# Substitutions in a minibinder against CheW

The target was the chemotaxis protein CheW from Alphaproteobacteria.

Target sequence: MNTDSEQVFNEYVTAMVGGQLFGLPIRRVQDVFLPDRLTKVPLASPEIGGLINLRGRIVTLVDLAYRLGLSRRSETSMAIGVELAGESYGLLIDSVGEVMNLDAAALERNPINLDPRLAAVSSGIYRLEEQLLLVLDVDRVLAIDTSAAAA

Starting binder: DEEDEEAERKFRILYNMFLTELEILKEQVGDEDDEELNEEKIFEALKQADDFSEIRKLMIKVAKKMIEEFEKYGEKLGDEGKQAKEKLKKLQ

Modelled complex:
């Protein structure tokens, strides 16, 4: 009746950061927004882009390009809202892409030569027609400050 | 229930993606000190344009996914989903 094999698909919100395409599992995404009225946090780690009040919640903005050693490509930042351990974060990105539905069987391990900073937050890749999509591990992205501090 | 909350969250994400790209497009179209452009004026321009821009292409893809989610989960979606569908209908 159906096909002879059952395919499993994963949904991703895609985003560009510093010329690199990332995919965030849609189940980890809480919101997409344009940050405004940003409050700078003196003495915060450099990757902390500031705080905003988003509909009554305090959201910590994380400069993803800075954290990953990438260069920003847009003057206007967008943010993808994520949550970890009850805390709200906004990942600053250059632009949001589309929602992609990708075959789980096509997910590959990180290439051996992937930049170590990207490899630390990538849980795998998809080979698209024109570029690689790196699947972002939200937990690892939000934990990078702790790892860097320990070094 | 959990499935209802998941459907509403996904639609809200799509809706917010659409709104953020629309805001960016508004700034590009009305780039001077002009009065703020509304969504209807921008969508009329999109309907008449023959050129391709990456922002417009993305908005069309997101709008199609929003319609698909509404058709799939219609009564489970909140007021934002209903408003989005009505806006898309107005522009057709």

Every structure and effect on binding described here was computed, not measured.

## Arg9Glu, Ile13Thr, Glu21Ile

Predicted binding fell sharply with Arg9Glu, Ile13Thr and Glu21Ile. In the binder's first helix, Arg9 had grazed target Arg27 and Val29, Ile13 had rested on Val29, and Glu21 on Val96. The candidate could not be placed reliably. A smaller, more polar threonine may have covered Val29 poorly, but no substitution was isolated.

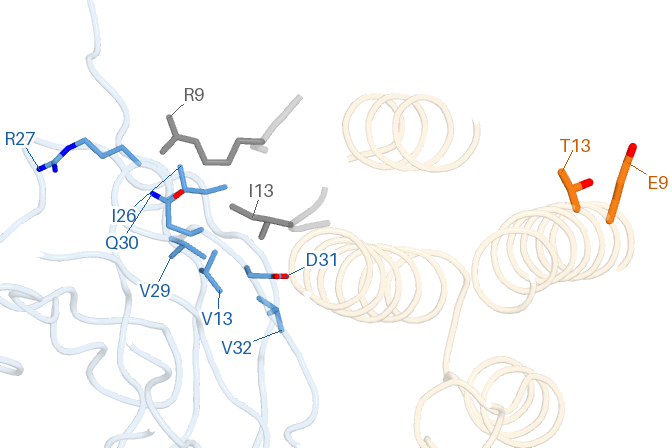
Ile13Thr and Arg9Glu, overlaid on the starting pose near target Ile26, Arg27 and Val29, with old side chains gray, new ones orange and target residues blue. Throughout, dashed lines are the polar contacts of just the one model drawn; the text follows the consensus of the predictions, so the two can differ.

## Asn16Ala, Glu21Ile, Glu23Gln, Lys89Ala

With Asn16Ala, Glu21Ile, Glu23Gln and Lys89Ala, the binder was predicted to hold CheW more tightly, and it became the incumbent. Ala16 gave up the asparagine's hydrogen bond to target Asp31. Ile21 and Gln23 still lay against target Val96 and Leu34, plausibly suiting those hydrophobic partners better than charged glutamates. Position 89, in helix 4, made no lasting contact.

Elsewhere, binder Met17 lost touch with target Glu98, while Thr20 gained a hydrogen bond to the target's Val32 backbone and Glu27 a salt bridge to target Arg37. The credit belonged to the set.

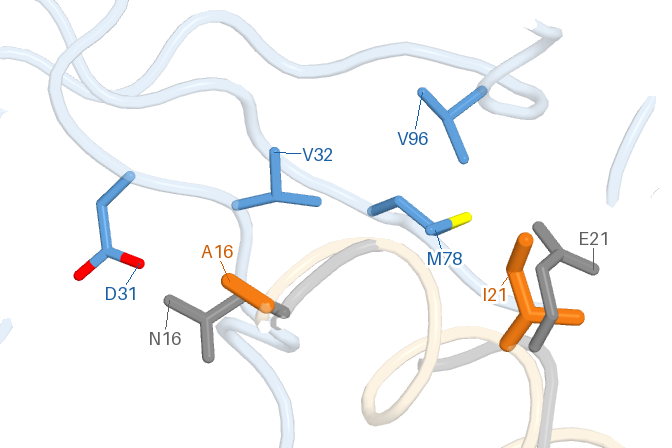
Asn16Ala and Glu21Ile with target Asp31, Val32, Met78 and Val96.

## Lys10Arg, Ile24Leu, Lys61His, Lys65Ser

Modelled recognition deteriorated badly with Lys10Arg, Ile24Leu, Lys61His and Lys65Ser. Binder Lys10 and, from helix 3, Lys65 had formed salt bridges with target Glu11, and Lys61 with Glu98. Ile24 had lain against target Leu34, Thr76 and Met78. No dependable pose remained, perhaps because histidine and serine withdrew positive charge from the acidic partners.

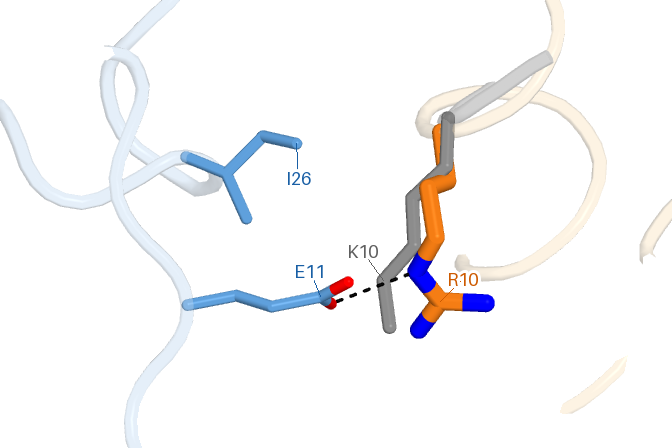
Lys10Arg beside target Glu11 and Ile26.

## Lys10Phe, Lys61Glu, Lys65Arg

The Lys10Phe, Lys61Glu and Lys65Arg candidate was expected to bind far more weakly than the incumbent. Its pose was uncertain, but phenylalanine could not have kept the salt bridge to target Glu11, and Glu61 would have faced target Glu98 with like charge. Arg65 preserved its charge without rescuing the combination.

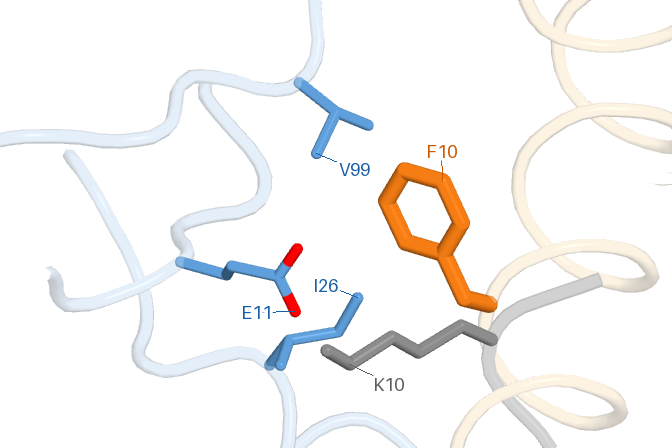
Lys10Phe with target Glu11, Ile26 and Val99.

## Asp31Lys

Carrying Asp31Lys alone, the binder was predicted to associate much less readily, with no trustworthy pose. This loop position had made no persistent contact with CheW, so the contacts offered no explanation.

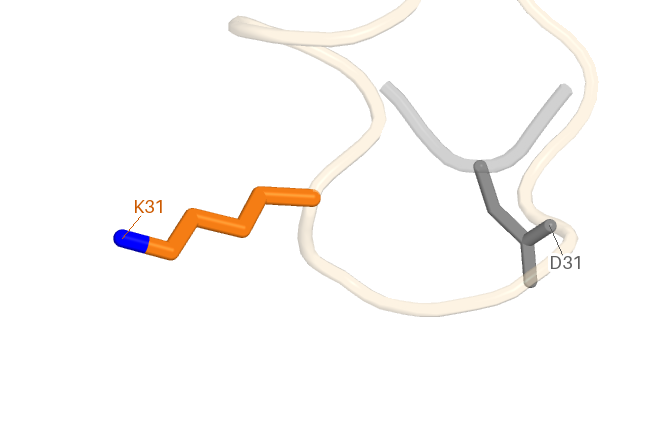
Binder Asp31Lys overlaid on the incumbent's pose, with no target residue near enough to draw.

## Val62Ile

The binder bearing Val62Ile adhered better in the prediction and became the incumbent. Val62, in helix 3, had made no steady contact, whereas isoleucine just reached target Gly97. Glycine leaves room for a neighbour, so the extra carbon may have filled a small gap, although the contact was light.

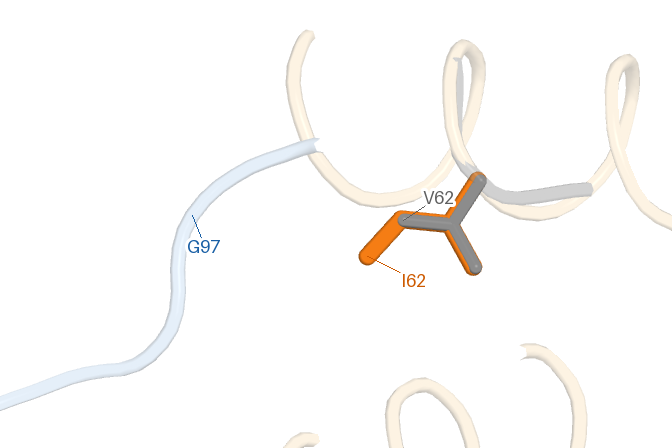
Val62Ile beside target Gly97.

## Lys10Asn, Gln23Tyr, Ile24Leu, Glu69His

The computed verdict on Lys10Asn, Gln23Tyr, Ile24Leu and Glu69His was a heavy loss, without a reliable pose. Neutral asparagine could not replace Lys10's salt bridge to target Glu11, and positions 23 and 24 both changed shape where they had met target Leu34. Any benefit from removing binder Glu69's negative charge near Glu11 was hidden.

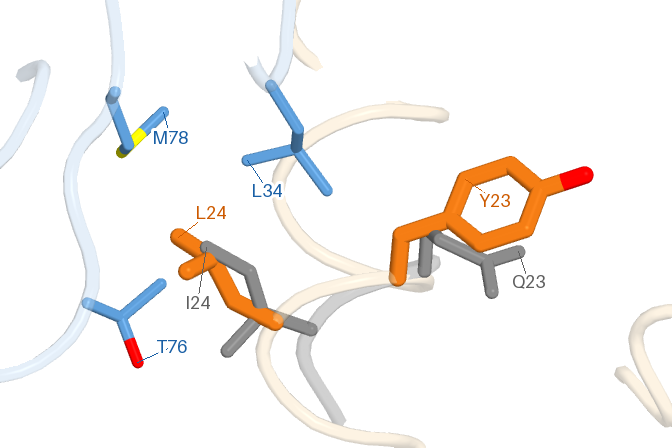
Ile24Leu and Gln23Tyr overlaid on the incumbent's pose near target Leu34, Thr76 and Met78.

## Ile13Leu, Leu14Phe, Thr20Val, Leu58Ala

Ile13Leu, Leu14Phe, Thr20Val and Leu58Ala gave much looser predicted binding. Leu13 and Phe14 kept their respective partners, target Val29 and Val99, and both reached Ile26. Val20 preserved the threonine's packing but lacked the hydroxyl for bonding to the target's Val32 backbone, and Ala58 fell short of target Gly97 and Glu98. Binder Glu27 also lost its salt bridge to target Arg37. These losses apparently outweighed the added hydrophobic contact.

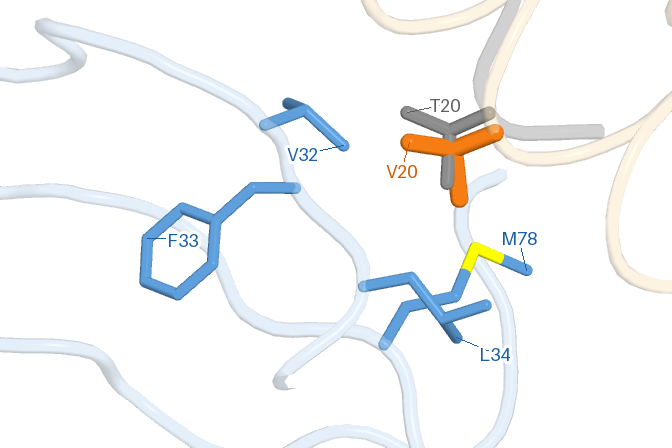
Thr20Val with target Val32, Phe33, Leu34 and Met78.

## Glu6Tyr, Arg9Leu, Glu69Gln

Predicted recognition worsened greatly with Glu6Tyr, Arg9Leu and Glu69Gln. Tyr6 made new contact with target Ile26 and Arg27, and Gln69 removed the like charge near Glu11. Leu9, however, could only pack where arginine had hydrogen-bonded to the backbone of target Ile26 and Val29.

The pose shifted, separating binder Ile13 from target Val29 and Leu14 from Val99, and bringing binder Arg12 near the similarly charged target Arg55. The lost hydrogen bonds may have been holding helix 1 in register.

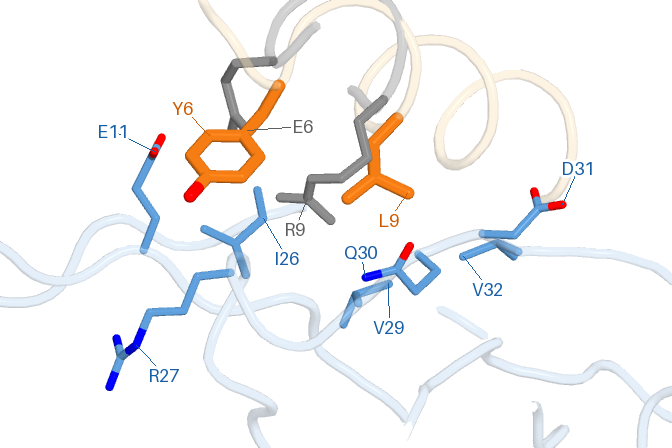
Arg9Leu and Glu6Tyr near target Ile26, Arg27 and Val29, with the incumbent overlaid on the new pose.

## Ala16Leu, Met17Ile, Glu27Trp

For Ala16Leu, Met17Ile and Glu27Trp, expected binding was weaker than the incumbent's. Leu16 put a hydrophobic group against target Asp31. The shorter, branched Ile17 kept target Val13, Val32 and Val96 but missed Glu98 and Val99, which methionine had reached. Trp27 lay against target Leu34 and Arg37, forfeiting the salt bridge. Any of these could have contributed.

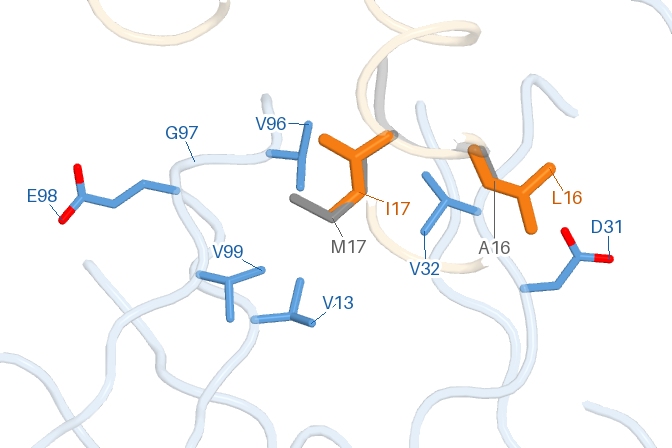
Met17Ile and Ala16Leu with target Val13, Asp31, Val32, Val96 and Val99.

## Leu14Lys, Met17Ala, Ile24Arg, Glu27Ser

With Leu14Lys, Met17Ala, Ile24Arg and Glu27Ser, modelled association was far poorer. Lys14 gained a salt bridge to target Glu11, while binder Lys65 lost its own. Arg24 hydrogen-bonded to target Ser74 and the backbone of Thr76 and Asp94, but Ser27 no longer reached Arg37. Ala17 retained only target Val32 and Val96. The new polar contacts probably could not repay the thinning of the hydrophobic centre.

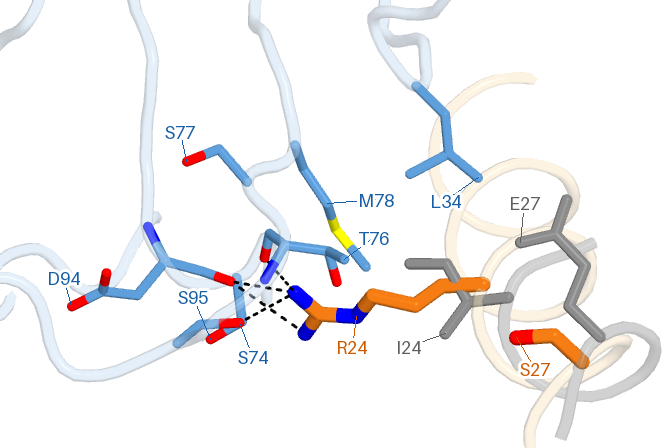
Ile24Arg and Glu27Ser with target Leu34, Ser74, Thr76, Met78 and Asp94.

## Leu58Ile

The binder bearing Leu58Ile was predicted to adhere far worse and had no credible pose. Leucine had lain against target Gly97 and Glu98. Isoleucine is the same size but branches nearer the backbone, so shape probably mattered, either at this contact or within helix 3.

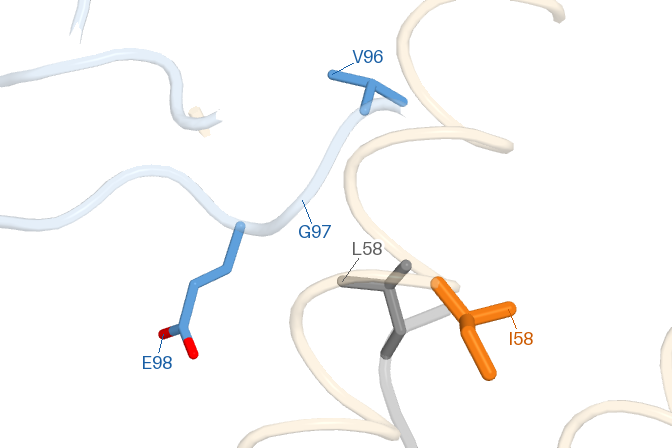
Leu58Ile overlaid on the incumbent's pose beside target Val96, Gly97 and Glu98.

## Arg9Met, Ile24Tyr, Glu69Thr

Arg9Met, Ile24Tyr and Glu69Thr brought a large computed loss and left the placement uncertain. Methionine could not donate Arg9's hydrogen bonds to the target backbone, and tyrosine may have crowded target Leu34 and Met78. Removing the binder's charge near target Glu11 again failed to rescue a combination.

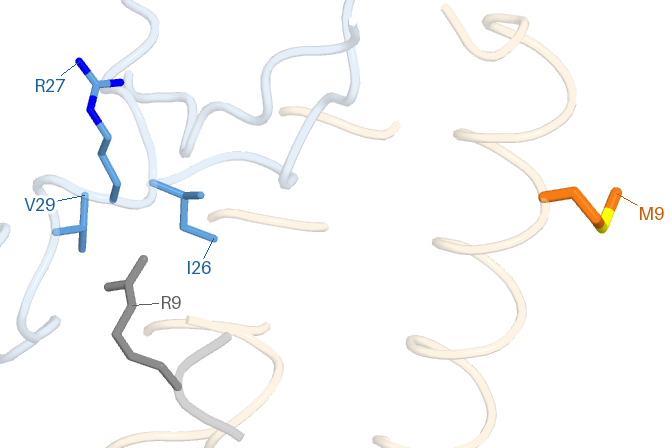
Arg9Met overlaid on the incumbent's pose near target Ile26, Arg27 and Val29.

## Arg9His, Ile24Ala, Ile42Thr

Arg9His, Ile24Ala and Ile42Thr tightened predicted binding, and this candidate became the incumbent. His9 kept the hydrogen bonds to the backbone of target Ile26 and Val29, packing against Ile26 instead of Arg27. Binder Ile13 also reached Ile26. Ala24 touched only target Leu34, and Thr42, in helix 2, stayed off the interface. The gain came despite losing Lys65's salt bridge to target Glu11. A more compact donor at position 9 may have seated the helix better, though it was not tested alone.

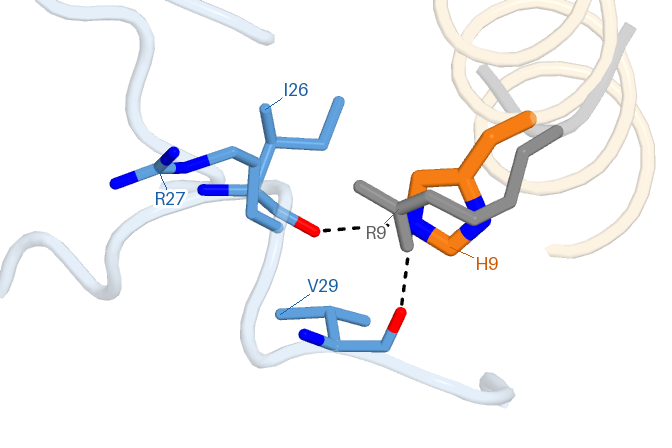
Arg9His with target Ile26, Arg27 and Val29.

## Glu27Lys, Asp31Lys, Tyr73Asn

Predicted recognition was essentially unaltered by Glu27Lys, Asp31Lys and Tyr73Asn, so the incumbent stayed. Binder Glu27 by now only brushed target Leu34, leaving no salt bridge to lose, and lysine settled against that leucine. Positions 31 and 73 made no lasting contact. The earlier penalty for Asp31Lys evidently did not hold in every background.

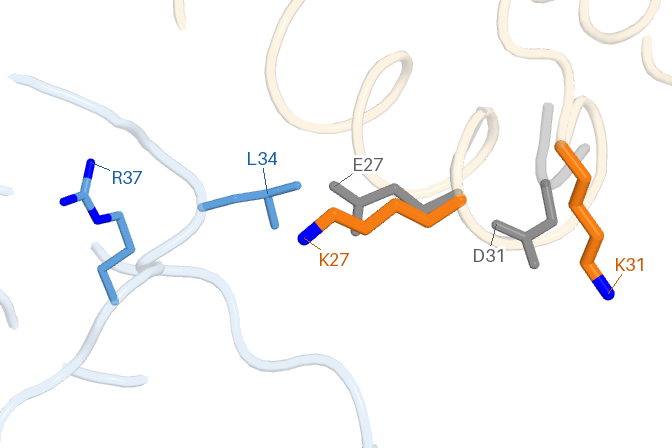
Glu27Lys and Asp31Lys with target Leu34 and Arg37.

## Lys10Asp

For Lys10Asp, expected binding was far weaker, and no convincing pose emerged. Lysine had lain along target Ile26 and paired with Glu11. Aspartate would offer less packing and a repelling charge. Every candidate that replaced Lys10 fared badly, even with arginine, but only this one isolated the position.

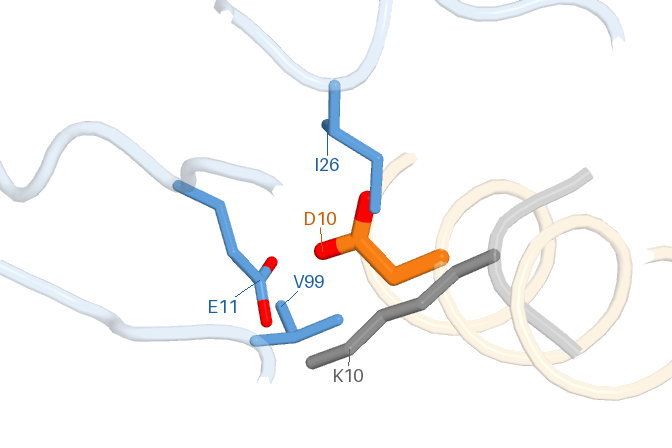
Lys10Asp with target Glu11, Ile26 and Val99.

## What CheW wants from a binder

The best design carried Arg9His, Asn16Ala, Glu21Ile, Glu23Gln, Ile24Ala, Ile42Thr, Val62Ile and Lys89Ala. It was predicted to bind far better than the start, with a confidently modelled interface.

Final binder: DEEDEEAEHKFRILYAMFLTILQALKEQVGDEDDEELNEEKTFEALKQADDFSEIRKLMIKIAKKMIEEFEKYGEKLGDEGKQAKEKLAKLQ

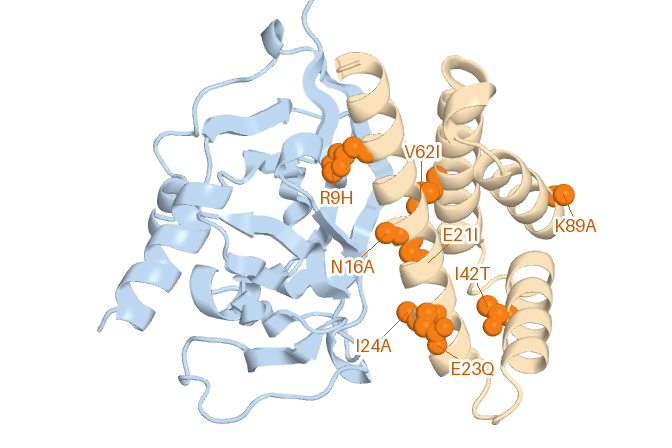
The final complex, with the target pale blue, the binder pale orange and side chains that differ from the start as orange spheres.

The predictions favored a hydrophobic face on binder helix 1: a long, flexible Met17 among target Val13, Val32, Val96 and Val99, flanked by aliphatic Ile13, Leu14 and Ile21. Polar anchors accompanied it, with His9 bonding to the backbone of target Ile26 and Val29, Thr20 to that of Val32, and Lys10 pairing with Glu11. Alanine sufficed at binder positions 16 and 24, and neutral glutamine at 23. On helix 3, the models favored Leu58 and Ile62 near target Gly97, and Lys61 opposite Glu98.

They argued most directly against aspartate at binder position 10 and isoleucine at 58. On the weaker evidence of combined substitutions, they also discouraged shortening Met17, removing the hydrogen-bond donors at 9 and 20, losing the positive charge at 61, and placing large side chains at 24.